Interviewer: The target is a DUF1904 domain-containing protein, with this sequence: MPHIVFRGITTEQLKHISKPLVEELAEICECGTDNFTLELPSSTFVFNGEEIEAFPLIEVKWFERGQEIRNRFAKAITTYVMDFGLPEVEVVFTVFTESAYYINGKHCAS

The starting antibody Fv, numbered sequentially along each chain, is: VH: QVQLQQSGTELVMPGASVKMSCKASGYNILRYSIHWVKQRPGQGLEWIGSIFPKNLHISHNEKFKGKATLTVDESSSTAYMQLSSLTSEDSAVYFCSRQGRTTTLLNYWGQGTSVTVSS VL: DIVLTQSPAILSVSPGERVSFSCRASQNISSLLHWYQQRTNESPRLIIKYASKLESGIPSRFSGSGSGTDFTLSINSVESEDIADYYCQQSAKLPYTFGGGTKLELK

Here is the predicted structure of the unmutated complex.
């Protein structure tokens, strides 16, 4: 159920890599590609009272799979994004708690 | 107002080196890569590489590795390109360019520096 | 490297005519294709980004279309100020590459 939020790239860039990136990430997780959601929100970056240009900032929201899998995820995402010519890419991870994740009103904890 | 002011025409001997400059103004140089592009007379445009001043990350077109050296001086807001071991193939106009607002679009350009390698 | 092939090399048209420029990529680059105008003794100027989006300050007579490998720049009514060389450029993968260019001239 990885939900990946991209900032600091364009819709055109995300569309270009979405299929090969998700295929690689799904292989790393040993799950189906239909478990992935990619999002590109509209956002405004602010620094020192001014609007600044966004930079590549990618957030992976998921159920934890350990440090080794996380490293492979981060590396894959970074490689695809830097290959556009973007010289700096940040990847951060946010972990879901099963009892706090609801589908049709029922949480995912057993 | 974003401006890229390049150094003047260079007449140089084969085998020499030349270092050209691209002075940036009207924006924070740390936040944007400077790109370099070659144009030979009657030829198309050729991307040489880029430098990101914040972390000094350099991307090179493999064709120009060893030929072009990219540097930046933050205190003067100036990017530099040095071409080494000059040949007649290096006679061209060299542009610096800054990426656009959201990605690596090349939407701000300097006026170009002409390099002529004489025999 | 992604090769961009522009055709024709030269377009000769009369003022007011519609003109189209072709760019073909050696592999799928989605919409990561941009168009530049370069007048004689000037630096290049970005006119179309992401295949079809008009850059700010560019006249609406310019338009772009295409996705994947085949791309077109169009001017719906050529003006004398449009006399220039036109280049396509891809940003899908490093190194960035340009097409060989198409020269637009008036008859």
């Amino acid at each position: 159920m990885p939900h990946i939020v991209f900032r600091g790239i364009t819709t055109e860039q995300l569309k270009h890599i979405s299929k090969p990136l998700v295929e690689e990430l799904a292989e790393i997780c040993e799950c189906g590609t239909d478990n992935f959601t990619l999002e590109l929100p509209s956002s405004t970056f602010v620094f020192n009272g001014e609007e600044i240009e966004a930079f590549p900032l990618i957030e992976v929201k998921w159920f934890e799979r350990g440090q080794e899998i996380r490293n492979r995820f981060a590396k894959a995402i970074t490689t695809y994004v830097m290959d556009f010519g973007l010289p700096e890419v940040e990847v951060v991870f946010t972990v879901f708690t099963e009892s706090a994740y609801y589908i049709n009103g029922k949480h995912c904890a057993s | 107002q974003v401006q890229l002011q390049q150094s003047g025409t260079e007449l140089v001997m084969p085998g020499a080196s030349v270092k050209m400059s691209c002075k940036a103004s009207g924006y924070n140089i740390l936040r944007y890569s400077i790109h370099w592009v070659k144009q030979r007379p009657g030829q198309g445009l050729e991307w040489i590489g880029s430098i990101f001043p914040k972390n000094l990350h350099i991307s090179h077109n493999e064709k120009f590795k060893g030929k072009a050296t990219l540097t930046v001086d933050e205190s003067s807001s100036t990017a530099y390109m040095q071409l080494s071991s000059l040949t007649s193939e290096d006679s061209a106009v060299y542009f610096c360019s800054r990426q656009g607002r959201t990605t690596t679009l090349l939407n701000y350009w300097g006026q170009g520096t002409s390099v002529t390698v004489s025999s | 490297d992604i090769v961009l092939t522009q055709s024709p090399a030269i377009l000769s048209v009369s003022p007011g005519e519609r003109v189209s420029f072709s760019c073909r990529a050696s592999q799928n680059i989605s919409s990561l294709l941009h168009w530049y105008q370069q007048r004689t003794n000037e630096s290049p100027r970005l006119i179309i980004k992401y295949a079809s989006k008009l850059e700010s300050g560019i006249p609406s007579r310019f338009s772009g279309s295409g996705s994947g490998t085949d791309f077109t720049l169009s001017i719906n009514s050529v003006e004398s100020e449009d006399i220039a060389d036109y280049y396509c450029q891809q940003s899908a993968k490093l190194p960035y590459t340009f097409g060989g260019g198409t020269k637009l001239e008036l008859k």

Designer: All the structures and binding outcomes here come from computational prediction, not from measurement.

Interviewer: The first design has three light-chain mutations: serine 30 to threonine, lysine 93 to histidine and leucine 94 to isoleucine. What changes?

Designer: Originally, Ser30 hydrogen-bonds to target His16, Lys93 grazes target Asp83, and Leu94 makes a backbone hydrogen bond with Asp83 while resting against Gly85. The design ranks higher and becomes the reference. Thr30 and Ile94 keep those hydrogen bonds, and His93 bonds to both His16 and Asp83, although heavy Tyr32 loses its bond to target Glu53. The histidine bridge may help, but the three mutations share the credit.

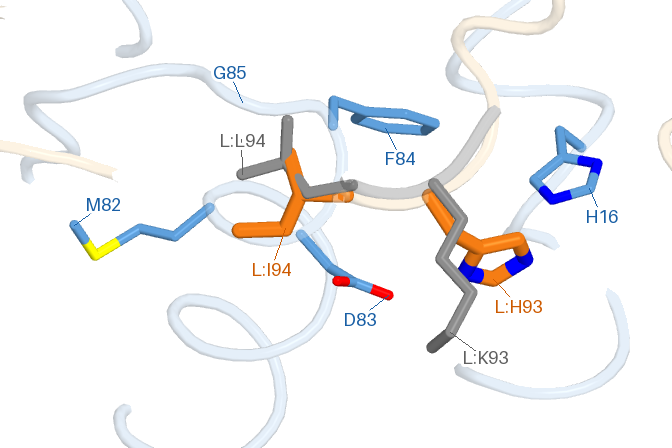
Light leucine 94 to isoleucine and lysine 93 to histidine near target His16 and Asp83, with old side chains gray, new ones orange and target residues blue. Only one of the repeated predictions is pictured each time, with dashes for its possible hydrogen bonds; only those that persist from model to model count as bonds in the text.

Interviewer: What about heavy arginine 101 to isoleucine, in CDR-H3?

Designer: Arg101 lies against target Glu53 and Phe55, and its backbone hydrogen-bonds to Glu53. The mutation is predicted to be harmless, with no gain, so the reference stays. Isoleucine preserves these contacts, which apparently need no positive charge.

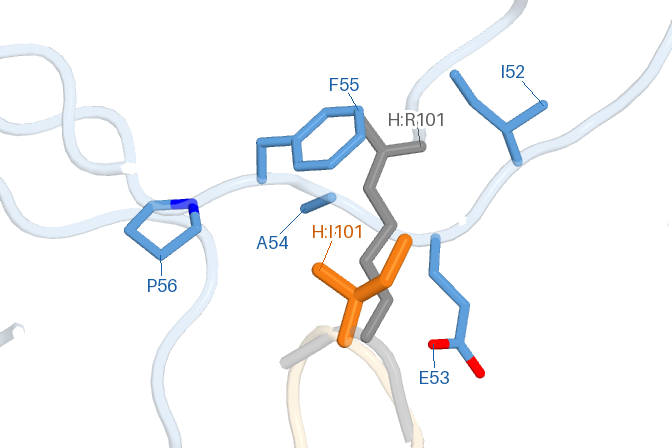
Heavy arginine 101 to isoleucine beside target Glu53 and Phe55.

Interviewer: And heavy arginine 31 to glycine?

Designer: This CDR-H1 arginine leans on target Ile52. With glycine, the antibody is predicted to bind worse. Position 31 has no lasting contact, and heavy Arg101 leaves target Phe55. Removing the side chain probably costs contact surface and may loosen the loop.

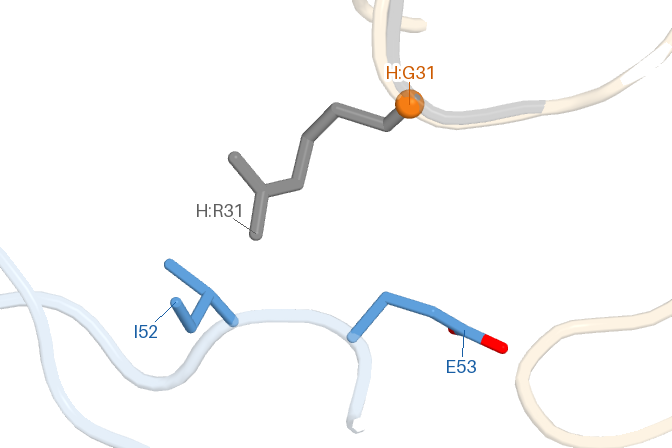
Heavy arginine 31 to glycine near target Ile52 and Glu53.

Interviewer: How does light histidine 93 to tyrosine fare?

Designer: His93, in CDR-L3, is the bridge between target His16 and Asp83. This design ranks far lower. Tyrosine still bonds to His16 but loses Asp83, light Ile94 shifts its packing from Asp83 to Gly85, and heavy Arg101 loses its backbone bond to Glu53. The larger ring seems unable to serve both partners.

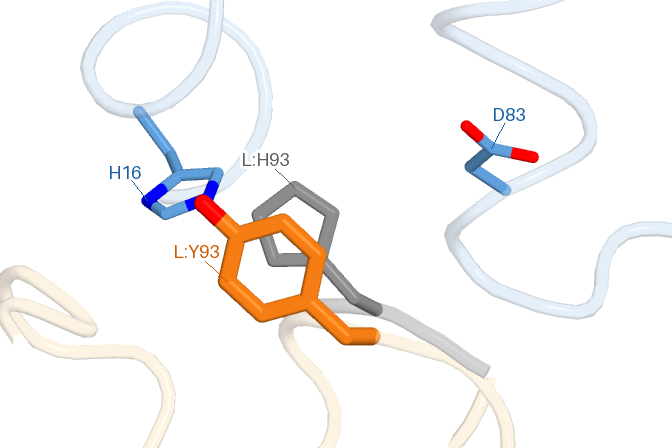
Light histidine 93 to tyrosine with target His16 and Asp83.

Interviewer: What happens with heavy threonine 104 to tryptophan?

Designer: Thr104, in CDR-H3, touches target Phe84 in the reference. The tryptophan design is expected to be a stronger binder and is the new reference. Trp104 nestles against target Pro56, Leu86 and Pro87 and hydrogen-bonds to the Gly8 backbone. Heavy Tyr32 regains Glu53 and heavy Arg101 bonds to the Ala54 backbone, while heavy Thr102 leaves Gly8 and Ala54. The indole probably covers a nonpolar patch too broad for threonine, with its NH supplying a polar anchor.

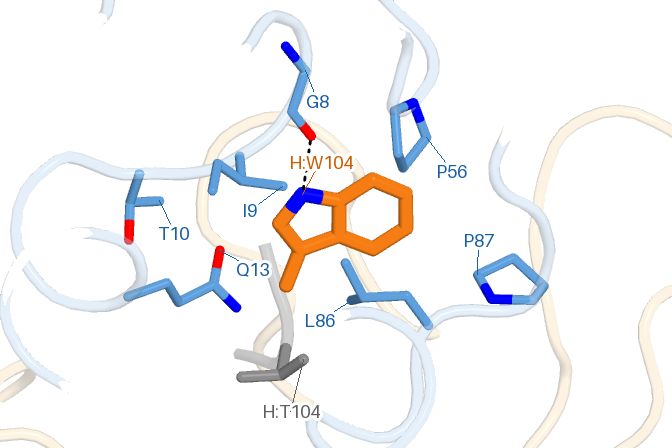
Heavy threonine 104 to tryptophan among target Gly8, Pro56, Leu86 and Pro87.

Interviewer: Suppose the light chain takes threonine 30 to leucine, serine 91 to arginine and isoleucine 94 to serine.

Designer: Thr30 bonds to target His16, Ser91 brushes Phe84, and Ile94 holds Asp83 through backbone bonds and packing. Together, the mutations are predicted to be very harmful. No reliable binding arrangement emerges, so I cannot describe new contacts. Leucine lacks threonine's hydroxyl, and arginine may crowd Phe84, but no single mutation can be blamed.

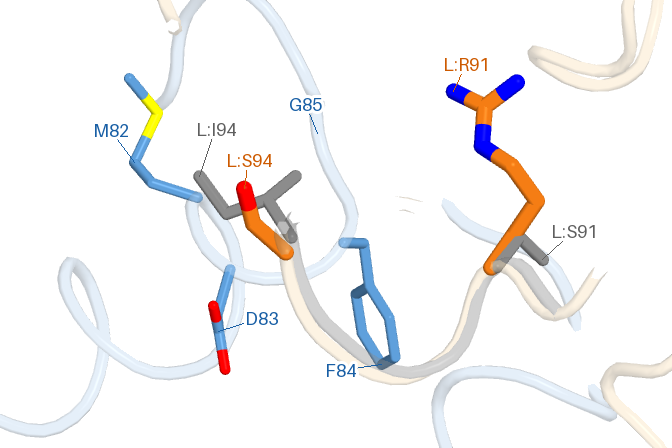
Light isoleucine 94 to serine and serine 91 to arginine, overlaid on the reference pose near target Asp83 and Phe84.

Interviewer: What does heavy serine 33 to aspartate do?

Designer: Ser33, in CDR-H1, only skims target Pro87. The design ranks lower. Aspartate makes fuller contact with Pro87, but heavy Gln99 loses its bond to the Gly85 backbone, and heavy Arg101 loses both its Ala54 bond and the salt bridge it has with Glu88 in the reference. A carboxylate beside a nonpolar proline, close to acidic Glu88, may unsettle that network.

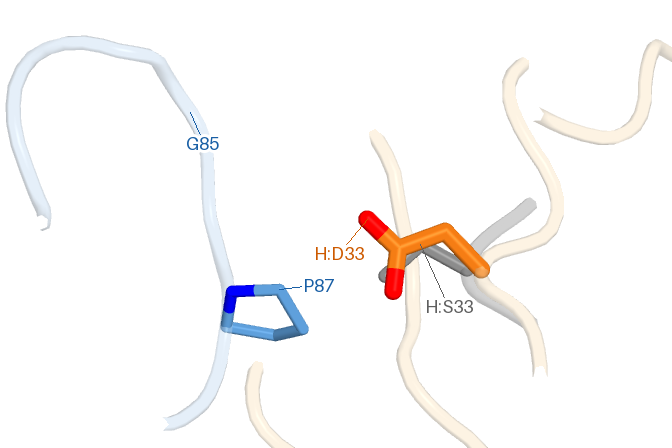
Heavy serine 33 to aspartate near target Gly85 and Pro87.

Interviewer: And light isoleucine 94 to leucine, restoring the starting residue?

Designer: Ile94 rests against target Asp83 and bonds to it through the backbone. The design ranks about the same, and isoleucine stays. Leucine keeps the bonds and leans toward Gly85 instead. The backbone seems to matter more than the branching, which suggests the first design gained mainly from its other mutations.

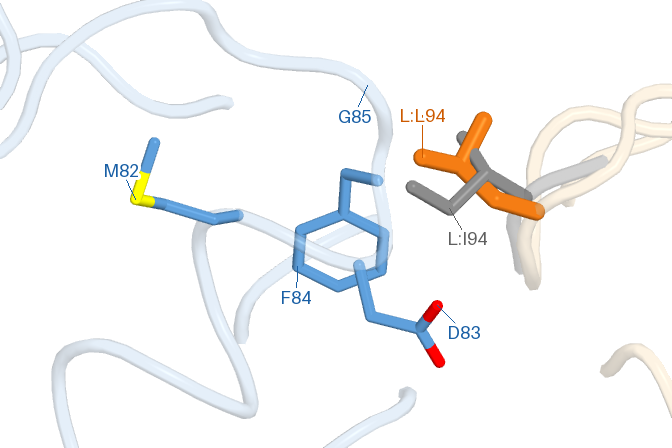
Light isoleucine 94 to leucine beside target Asp83 and Gly85.

Interviewer: How about heavy glutamine 99 to tyrosine?

Designer: Gln99, at the start of CDR-H3, hydrogen-bonds to the backbone of target Gly85. The design is expected to be a much weaker binder. Tyrosine loses that bond and only grazes Pro87. Heavy Tyr32 also loses its Glu53 bond, and heavy Arg101 its links to Ala54 and Glu88. A rigid ring probably cannot fit where the slender amide reaches.

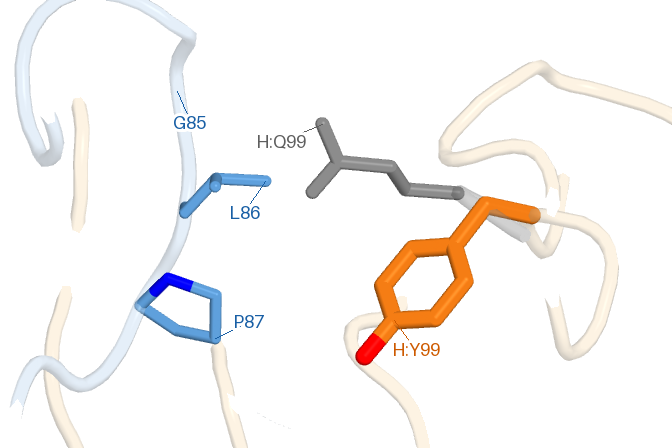
Heavy glutamine 99 to tyrosine near target Gly85, Leu86 and Pro87.

Interviewer: What follows from heavy arginine 101 to lysine?

Designer: In the current reference, Arg101 contacts target Glu53 and Phe55, bonds to the Ala54 backbone and pairs with Glu88. The lysine design is predicted to bind much worse. Only the Glu53 contact survives, and heavy Gln99 loses Gly85. Charge alone seems insufficient, since arginine's broad guanidinium can bond in ways lysine cannot. Isoleucine was tolerated, but it kept Phe55 and came before Trp104, when arginine had fewer bonds to lose.

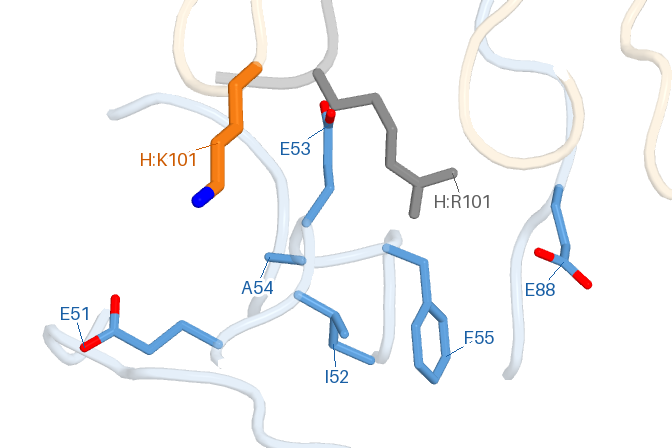
Heavy arginine 101 to lysine with target Glu53, Ala54, Phe55 and Glu88.

Interviewer: And heavy histidine 35 to aspartate?

Designer: His35, in CDR-H1, has just a glancing contact with target Gly85. The mutation is predicted to be harmful. Aspartate has no stable target contact, heavy His57 leaves Met82, heavy Gln99 loses Gly85, and light Ile94 loses a backbone bond to Asp83. Histidine may support the surrounding loops in a way that a short, charged residue cannot.

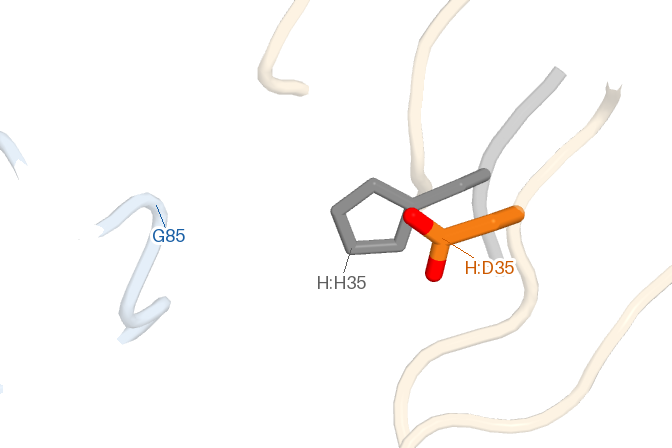
Heavy histidine 35 to aspartate near target Gly85.

Interviewer: What about light tyrosine 96 to phenylalanine?

Designer: Tyr96, in CDR-L3, lies against target Phe84 and Gly85 and hydrogen-bonds to the Phe84 backbone. The design ranks much lower. The ring contacts remain and heavy Trp104 now touches Glu53, but the hydrogen bond goes, along with heavy Gln99's bond to Gly85 and heavy Arg101's links to Ala54 and Glu88. Since only a hydroxyl is removed, it likely helps align the wider interface.

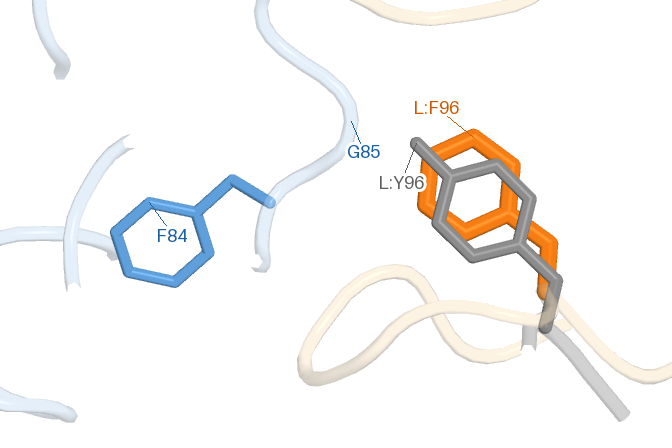
Light tyrosine 96 to phenylalanine beside target Phe84 and Gly85.

Interviewer: How does heavy asparagine 107 to aspartate turn out?

Designer: Asn107, in CDR-H3, has no persistent contact with the target. The design is predicted to bind better and becomes the reference. Aspartate makes no such contact either, so the interface doesn't explain the gain. An effect on loop shape is possible, but that is conjecture.

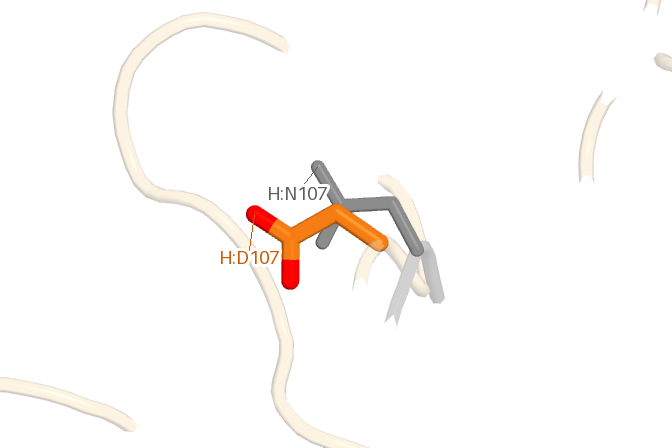
Heavy asparagine 107 to aspartate, with no target residue close enough to be drawn.

Interviewer: And heavy threonine 102 to leucine?

Designer: Thr102, also in CDR-H3, just brushes target Thr10. The ranking is essentially unchanged, so threonine stays. Leucine touches Thr10 equally lightly, and heavy Arg101 loses its Phe55 contact. The extra nonpolar bulk seems to find little to cover.

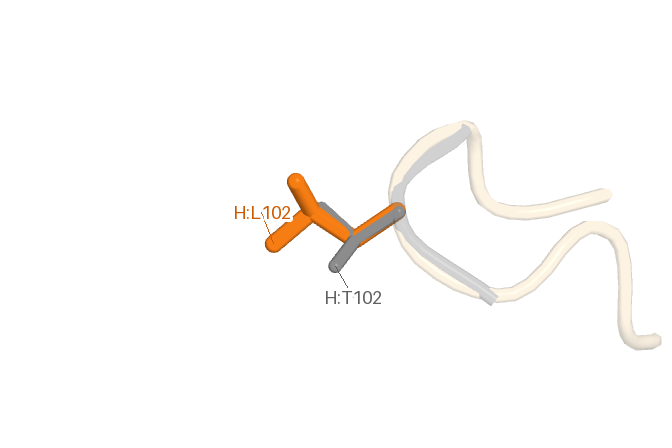
Heavy threonine 102 to leucine, with no target residue near enough to be shown.

Interviewer: What comes of light leucine 32 to arginine?

Designer: Leu32, in CDR-L1, sits among the target's helical residues Glu12, Gln13, His16 and Phe84. A far weaker binder is expected, and the prediction settles on no dependable pose. Although Glu12 offers an opposite charge, this spot probably suits a compact nonpolar residue better than a long, charged one.

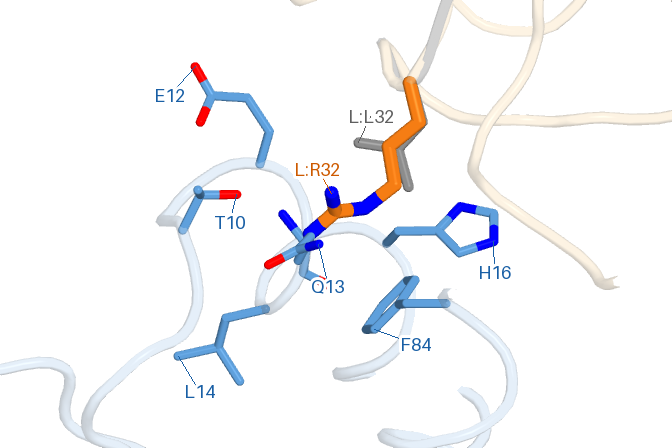
Light leucine 32 to arginine, overlaid on the reference pose near target Glu12, Gln13, His16 and Phe84.

Interviewer: And heavy tyrosine 32 to phenylalanine?

Designer: This CDR-H1 tyrosine rests against target Glu53 and hydrogen-bonds to it. The design ranks level with the reference, which stays. Phenylalanine keeps the ring contact without the bond, so this hydroxyl looks dispensable, unlike that of light Tyr96.

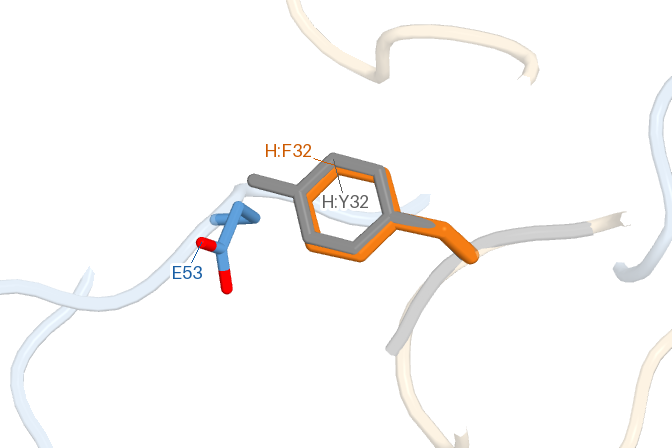
Heavy tyrosine 32 to phenylalanine beside target Glu53.

Interviewer: Which design is best overall?

Designer: The one carrying light Thr30, His93 and Ile94 with heavy Trp104 and Asp107. It ranks far higher than the start, and its interface is predicted with confidence.

Its sequence is: VH: QVQLQQSGTELVMPGASVKMSCKASGYNILRYSIHWVKQRPGQGLEWIGSIFPKNLHISHNEKFKGKATLTVDESSSTAYMQLSSLTSEDSAVYFCSRQGRTTWLLDYWGQGTSVTVSS VL: DIVLTQSPAILSVSPGERVSFSCRASQNITSLLHWYQQRTNESPRLIIKYASKLESGIPSRFSGSGSGTDFTLSINSVESEDIADYYCQQSAHIPYTFGGGTKLELK

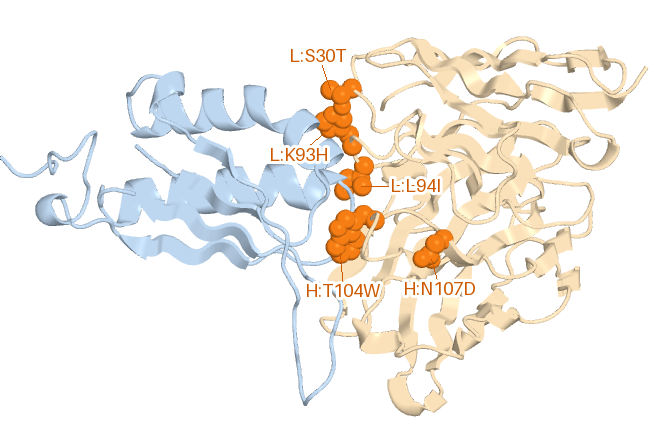
The whole final complex, with the target pale blue, the binder pale orange and side chains that differ from the start as orange spheres.

Interviewer: What does this target want from a binder?

Designer: The predictions favor a close fit around the target's stretch from Met82 to Glu88, with hydrogen bonds to its backbone. That means a tyrosine hydroxyl at light 96, a glutamine amide at heavy 99, and the backbone of light 94, where leucine and isoleucine both serve. They also favor tryptophan at heavy 104 for the nonpolar patch, arginine alongside it at heavy 101 to reach Ala54 and Glu88, histidine at light 93 to span His16 and Asp83, and leucine at light 32 against the helices. Heavy Arg31 is worth keeping beside Ile52 and Glu53, and heavy Asp107 is favored for unclear reasons. Heavy 32 and 102 allow some latitude.

The predictions argue against aspartate at heavy 33 or 35, tyrosine at heavy 99 or light 93, and arginine at light 32. Even conservative swaps deserve caution when they remove a bonding group from the central network, as lysine does at heavy 101 and phenylalanine at light 96.